The site on this phage tail assembly protein from Enterobacterales poses a problem of mixed chemistry. Methionine, leucine and aromatic side chains lie close to lysines, aspartates and an arginine, so a binder has to cover oily surface without stranding charged groups away from water or a partner.

The target sequence: MENIQTEDNVSHSPAEVSNTCADGYTLKYPYKLATGEMLTCVTLRRLKVADMKAAKRQFKNSDEWDEALIARMTELNPEDLTGMDLEDYQALSKRFRQFAGLADE

The starting design, a helical minibinder of 75 residues: LRRYLRRVRRARSKEEFIDAMEEFVRALKRRARRSGSSRLATYYLFLRLYVWLVEEGEADIEEVIEDAEGAVAAQ

All structures and outcomes here reflect a computer prediction of the interface, not an experiment. Each mutant makes a swap in the binder and is compared with the incumbent, the best design so far.

## Arg33 to Lys

Q: What happens when Arg33, in the binder's second helix, becomes Lys?

A: The mutant ranks about the same, and the starting design remains the incumbent. Arginine rests against target Leu102 and hydrogen bonds to the backbone of target Gly101. Lysine keeps the positive charge and the packing but loses the bond, which suggests that this bond contributes little.

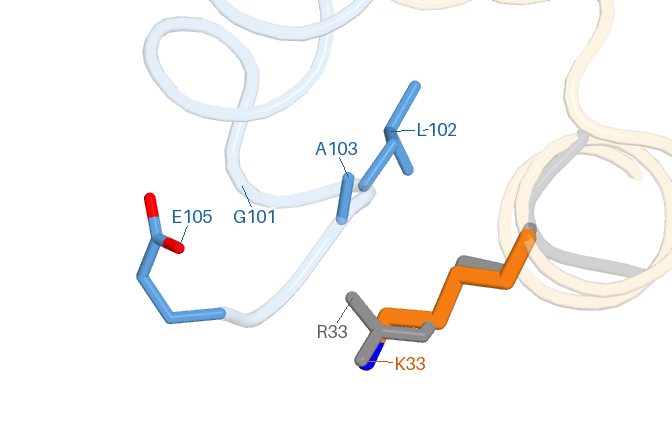
Arg33 to Lys, with the old side chain in gray, the new one in orange, and target Gly101, Leu102, Ala103 and Glu105 in blue. Here and below, any dashes link polar atoms that lie close in one sampled model; the text counts only contacts that most of the models share.

## Asp67 to Glu

Q: How does the binder fare with Asp67 to Glu in its fourth helix?

A: It ranks worse. Aspartate forms a salt bridge with target Lys56. Glutamate offers the same charge on a longer arm, but the mutant cannot be placed reliably on the target, so the cause is uncertain.

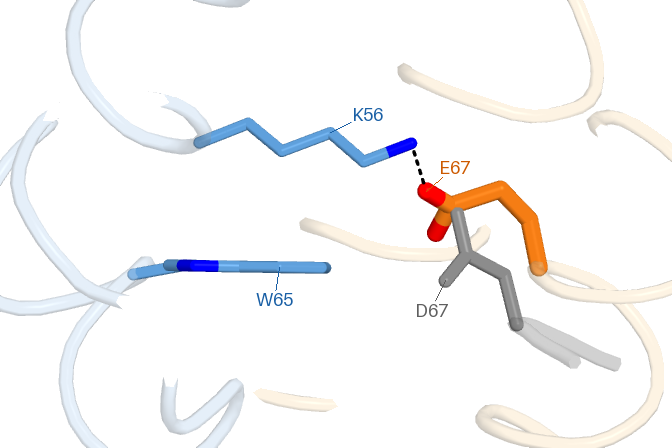
Asp67 to Glu, with target Lys56 and Trp65.

## Leu45 to Met

Q: What does Leu45 to Met do in the binder's third helix?

A: The swap is predicted to be severely damaging. Leucine nestles among target Met52, Phe96 and Ala100, whereas the mutant's position is unclear. Methionine is also nonpolar, so its longer, more flexible shape may be the difficulty.

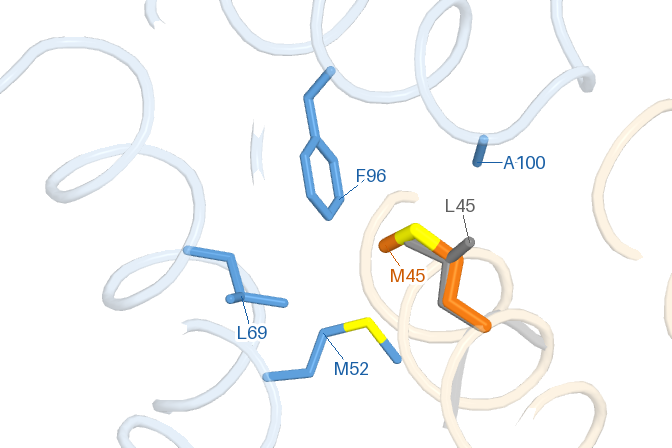
Leu45 to Met among target Met52, Leu69, Phe96 and Ala100.

## Ala32 to Arg

Q: What follows from Ala32 to Arg in the binder's second helix?

A: It is predicted to be tolerated, with no real gain, and is not kept. Alanine touches target Leu102, which arginine only grazes. Binder Lys29 and Arg33 lose their contacts in that area, while binder Thr42 gains a hydrogen bond to target Asp66, binder Arg48 bonds to the backbone of target Ala100, and binder Leu49 reaches target Met52. The gains and losses may cancel.

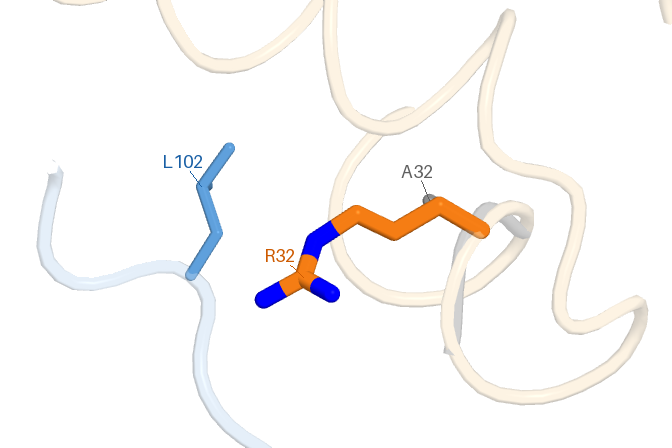
Ala32 to Arg near target Leu102, with the old binder superimposed on the new pose.

## Arg33 to Gly

Q: What if binder Arg33 is swapped to Gly?

A: This ranks worse, and no dependable arrangement of the complex emerges. Glycine has no side chain to lay against target Leu102, and it favors helices much less than arginine or lysine does. Since the previous mutant sheds Arg33's contacts without penalty, a loosened helix is a plausible cause.

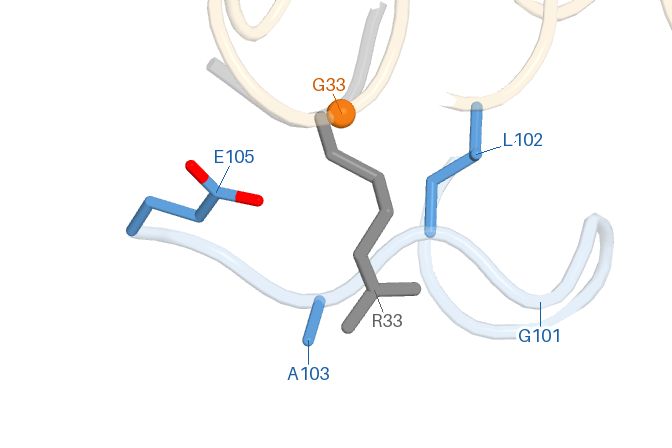
Arg33 to Gly, with target Gly101, Leu102, Ala103 and Glu105.

## Lys29 to Ile

Q: How does Lys29 to Ile, earlier in the binder's second helix, turn out?

A: The swap is predicted to destabilize the complex. Lysine lies against target Leu102. Isoleucine is shorter and branches near the backbone, so it may fit less well, though the modelled pose is too uncertain to confirm this.

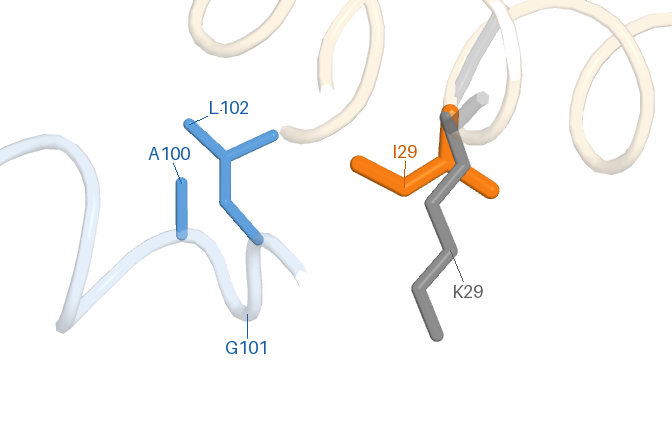
Lys29 to Ile beside target Ala100, Gly101 and Leu102.

## Leu45 to Tyr

Q: What is the effect of changing binder Leu45 to Tyr?

A: The mutant ranks far worse and has no trustworthy placement. Tyrosine brings a broad ring and a polar hydroxyl to the spot where leucine meets target Met52, Phe96 and Ala100. Either could be hard to accommodate there.

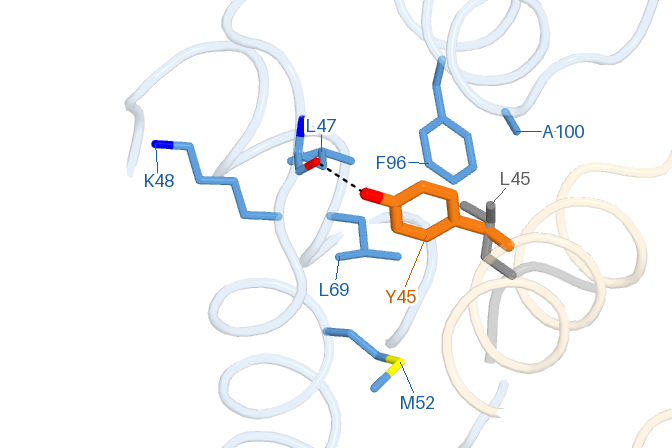
Leu45 to Tyr, with target residues including Met52, Leu69, Phe96 and Ala100.

## Leu45 to Phe

Q: And what of binder Leu45 to Phe?

A: It too ranks far worse, again with the geometry unresolved. Phenylalanine lacks tyrosine's hydroxyl, so polarity alone cannot explain both results. Together with methionine, they suggest that the space by target Phe96 suits leucine's particular shape.

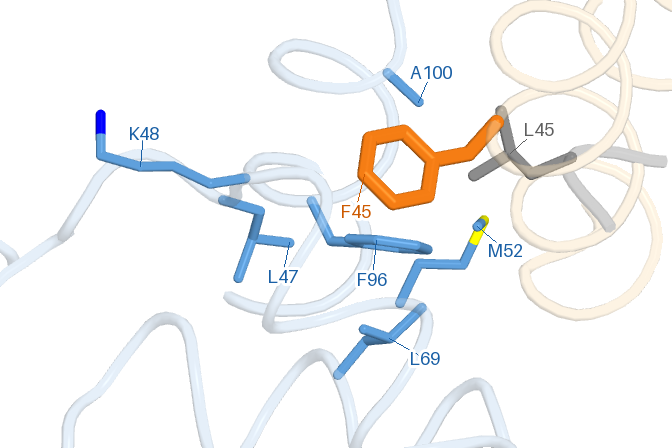
Leu45 to Phe, with target residues including Met52, Leu69, Phe96 and Ala100.

## Tyr50 to Phe

Q: How does Tyr50 to Phe, in the binder's third helix, compare with the incumbent?

A: The swap is predicted to be damaging. Tyrosine both leans on target Lys56 and hydrogen bonds to it. Phenylalanine keeps only the ring, so the hydroxyl seems useful in this design, but without a reliable pose the loss cannot be pinned on that bond.

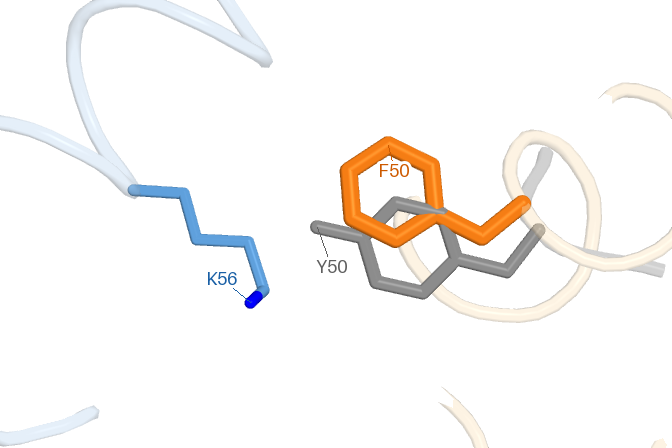
Tyr50 to Phe next to target Lys56.

## Asp67 to Pro

Q: What comes of Asp67 to Pro in the binder's fourth helix?

A: This mutant ranks far better and becomes the incumbent. The salt bridge to target Lys56 gives way to packing against target Trp65. Binder Arg39 gains a hydrogen bond to the backbone of target Asp63, plus packing and a salt bridge with target Asp66. Binder Ser38 leaves that Asp66, and binder Tyr50 loses its hydrogen bond to target Lys56.

Proline often disrupts helices, but its ring sits well against aromatic side chains. That contact, the shift in polar partners, or both may account for the gain.

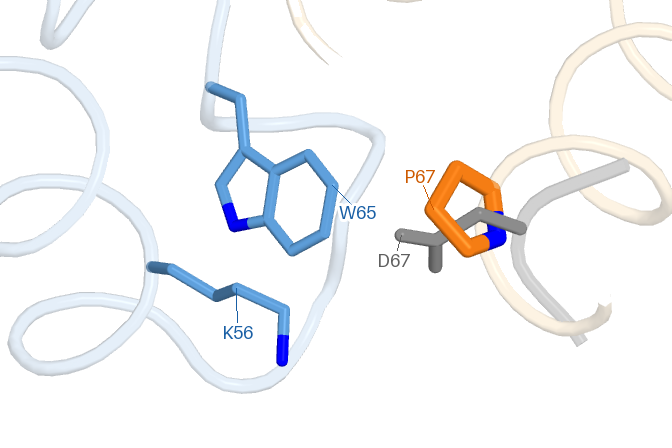
Asp67 to Pro, with target Lys56 and Trp65.

## Gly36 to Arg

Q: With Pro67 carried forward, what does Gly36 to Arg do in the loop before the binder's third helix?

A: It ranks worse. Glycine's backbone hydrogen bonds to target Arg97, which the new arginine scarcely reaches. The backbones of binder Ala32 and Ser37 bond to Arg97 instead, and binder Ser38 bonds to target Asp66. The added bonds do not explain the drop; the loop may need glycine's flexibility, or the neighboring positive charges may repel.

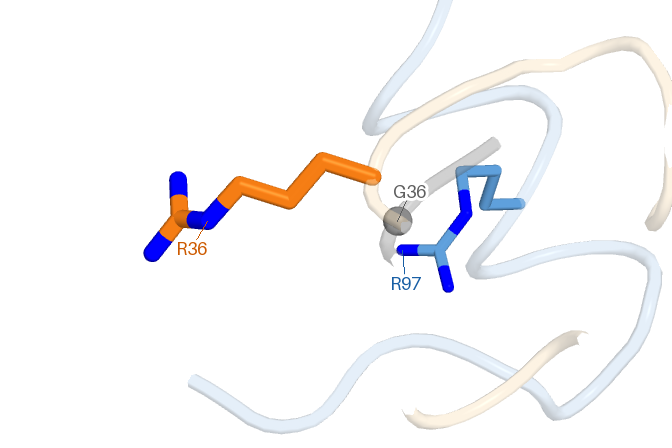
Gly36 to Arg beside target Arg97.

## Ala41 to Phe

Q: What happens when Ala41, in the binder's third helix, is swapped to Phe?

A: The change is predicted to destabilize the complex greatly. Alanine only brushes target Phe96, Arg97 and Leu102, while phenylalanine presses on these and on target Ala100. However, binder Ala32 and Tyr44 lose hold of target Leu102, and binder Arg33 loses its bond to target Gly101. The ring seems to win contacts by displacing its neighbors.

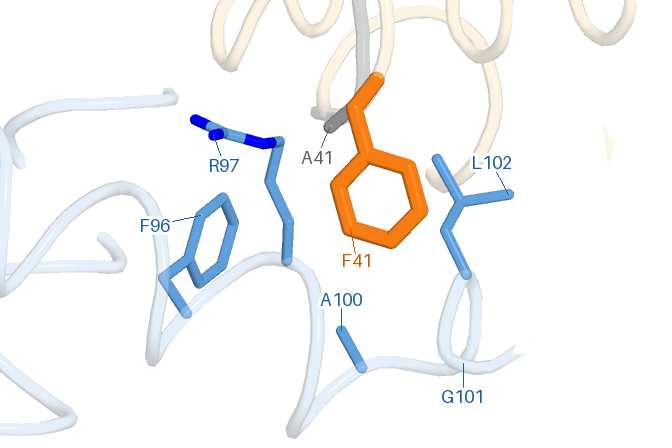
Ala41 to Phe among target Phe96, Arg97, Ala100, Gly101 and Leu102.

## Phe46 to Ile

Q: Where does Phe46 to Ile, in the same binder helix, rank?

A: It ranks far worse. Both side chains touch target Met52, Lys56 and Trp65, so the list of partners offers no explanation. A flat aromatic ring probably fills this space more completely than the smaller, branched isoleucine.

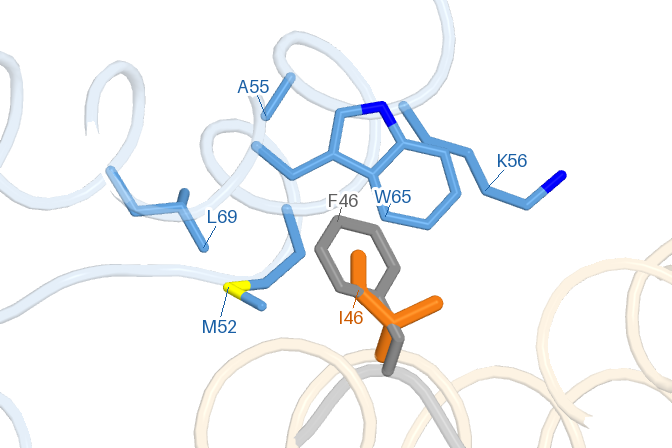
Phe46 to Ile, with target Met52, Ala55, Lys56, Trp65 and Leu69.

## Leu49 to Phe

Q: What about Leu49 to Phe, a turn further along the binder's third helix?

A: This is predicted to be highly damaging. Phenylalanine retains leucine's contacts with target Val49 and Met52 and adds target Lys53. Meanwhile, binder Leu45 parts from target Met52, binder Phe46 from target Lys56, and binder Ala32 from target Leu102. The extra bulk may prop the surfaces apart.

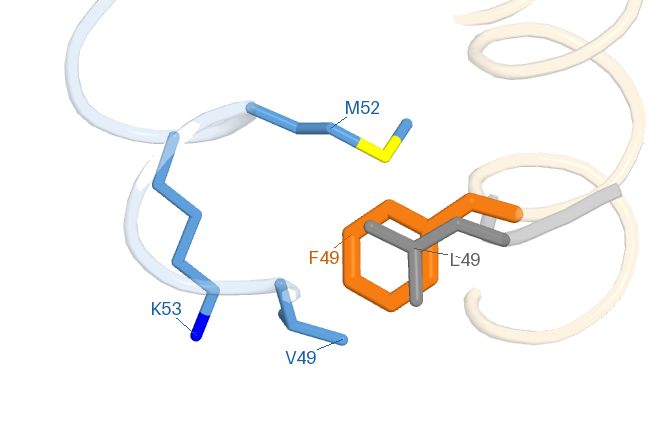
Leu49 to Phe against target Val49, Met52 and Lys53.

## Ser38 to Arg

Q: How does the design respond to Ser38 to Arg, near the start of the binder's third helix?

A: The mutant ranks far worse. Serine touches target Phe96; arginine also packs and forms a salt bridge with target Asp66, and hydrogen bonds to target Ser93. But binder Arg39 loses its own pairing with Asp66, and binder Leu45 slips off target Met52. Despite some gains elsewhere, the large new side chain appears to compete with its neighbor for the same acid.

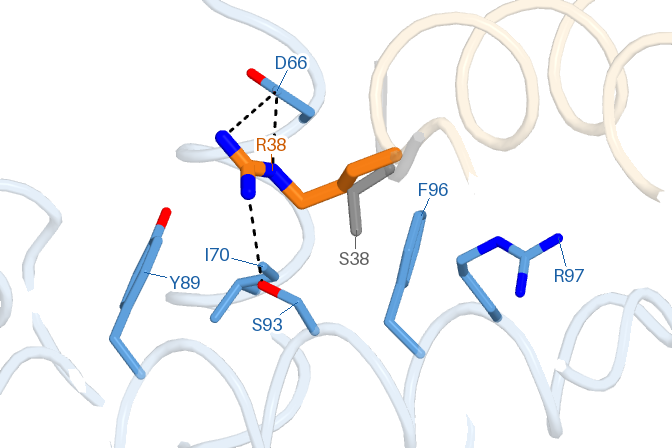
Ser38 to Arg, with target residues including Asp66, Ser93, Phe96 and Arg97.

## Leu45 to Ile

Q: What results from swapping binder Leu45 to Ile, its isomer?

A: The swap is predicted to destabilize the complex sharply. Isoleucine still meets target Met52, Phe96 and Ala100 but misses target Phe99, which leucine reaches in the incumbent. Nearby contacts shift too, with binder Phe46 trading target Lys56 for Leu69. Because the size is unchanged, the position of the branch probably matters.

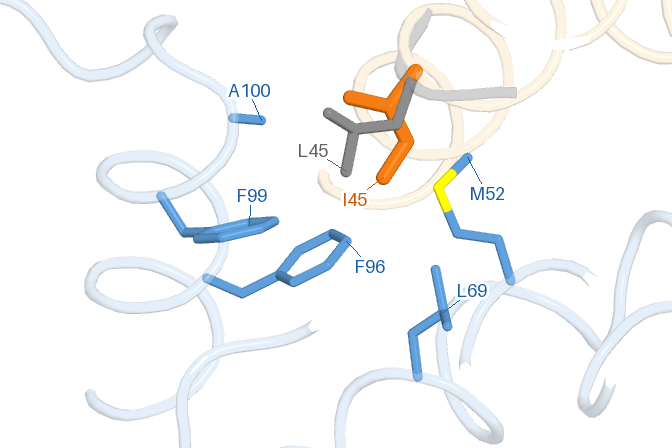
Leu45 to Ile among target Met52, Leu69, Phe96, Phe99 and Ala100.

## Leu49 to Val

Q: What does binder Leu49 to Val bring?

A: It ranks far worse. Valine still touches the target's Val49 and Met52, and binder Glu66 gains a salt bridge with target Lys56 and contact with target Trp65. These contacts leave the result unexplained. Valine may fill the space less snugly, and it is a poorer helix former than leucine.

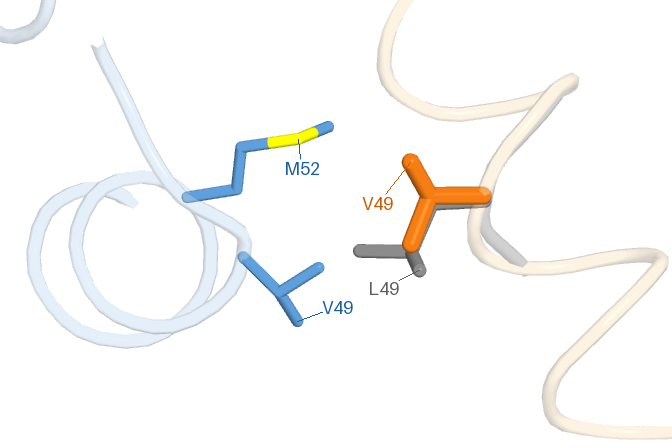
Binder Leu49 to Val, with the target's Val49 and Met52.

## Ser38 to Thr

Q: How does binder Ser38 to Thr fare?

A: The swap is predicted to be advantageous, and it joins Pro67 in a new incumbent. Threonine stays against target Phe96 and adds a hydrogen bond to target Arg97. Binder Thr42 now reaches target Phe96 and binder Phe46 reaches target Leu69, although binder Ala32 loses target Leu102 and binder Leu45 loses target Met52. An extra methyl group may firm up this corner while, unlike arginine, leaving binder Arg39 its partner.

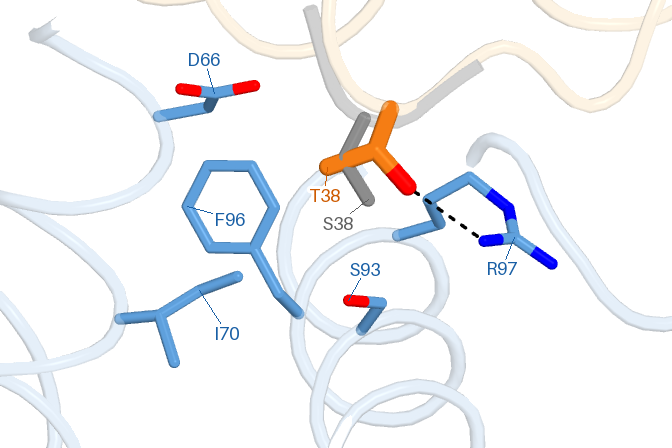
Ser38 to Thr, with target Asp66, Ile70, Ser93, Phe96 and Arg97.

## Pro67 to Asp

Q: With Thr38 in place, what does returning binder Pro67 to Asp do?

A: The mutant ranks worse, so proline stays. Aspartate recovers the salt bridge with target Lys56 at the expense of packing on target Trp65. Some contacts appear elsewhere, but binder Arg39 loses its bond to the backbone of target Asp63, and binder Thr42 separates from target Asp66 and Phe96. Proline thus seems to help with either serine or threonine at binder position 38, perhaps by influencing how the third helix sits.

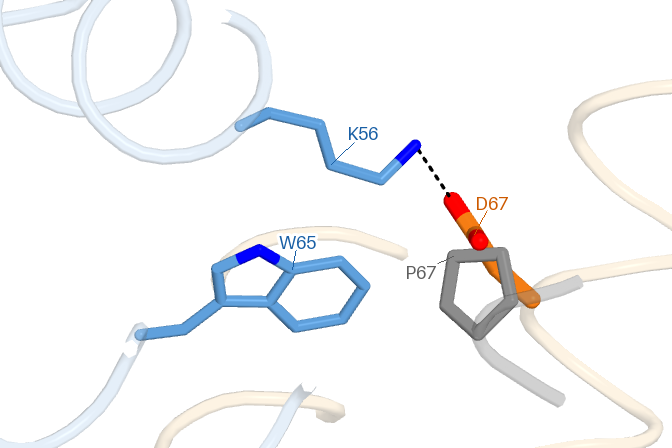
Pro67 to Asp, with target Lys56 and Trp65.

## The resulting design

The best design overall carries Asp67 to Pro and Ser38 to Thr. It ranks far better than the start, and its interface is predicted with confidence.

Its sequence: LRRYLRRVRRARSKEEFIDAMEEFVRALKRRARRSGSTRLATYYLFLRLYVWLVEEGEADIEEVIEPAEGAVAAQ

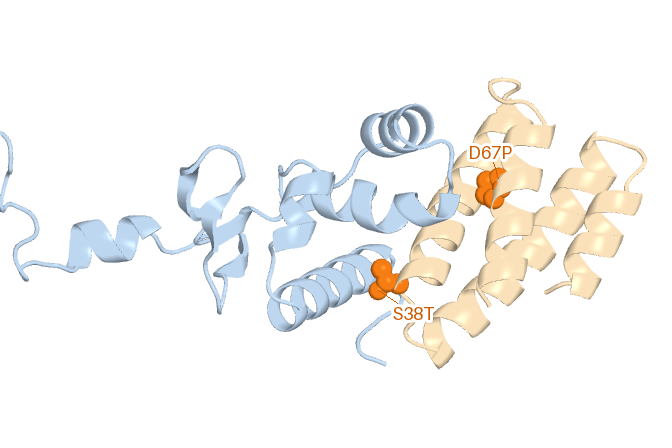
The whole final complex, with the target in pale blue, the binder in pale orange, and binder Thr38 and Pro67 as orange spheres.

## What this target wants from a binder

The predictions favor a closely fitted nonpolar core on the binder's third helix. Binder Leu45 faces target Phe96, Phe99 and Ala100; the ring of binder Phe46 lies among target Met52, Lys56, Trp65 and Leu69; and binder Leu49 covers target Val49 and Met52. Every replacement tried at these positions ranks far worse, so hydrophobicity without the matching shape appears insufficient.

Around that core, the favored binder residues are compact: glycine in the loop at 36, alanine at 41, threonine at 38 against target Phe96 and Arg97, and proline rather than an acid at 67, against target Trp65. At the rim, the predictions prefer binder Tyr50 beside target Lys56, and long, positively charged side chains at binder positions 29 and 33 near target Leu102. Binder Arg39, Thr42, Tyr43, Tyr44 and Glu63 also make modelled contacts, though no swap tests them directly.

The changes to avoid are added bulk at binder positions 36, 38, 41 and 49 on the scale of arginine or phenylalanine, and any of the tested reshapings of the core, however conservative they look. A new contact or salt bridge is no guarantee of stronger predicted binding, especially when neighboring residues give up their own.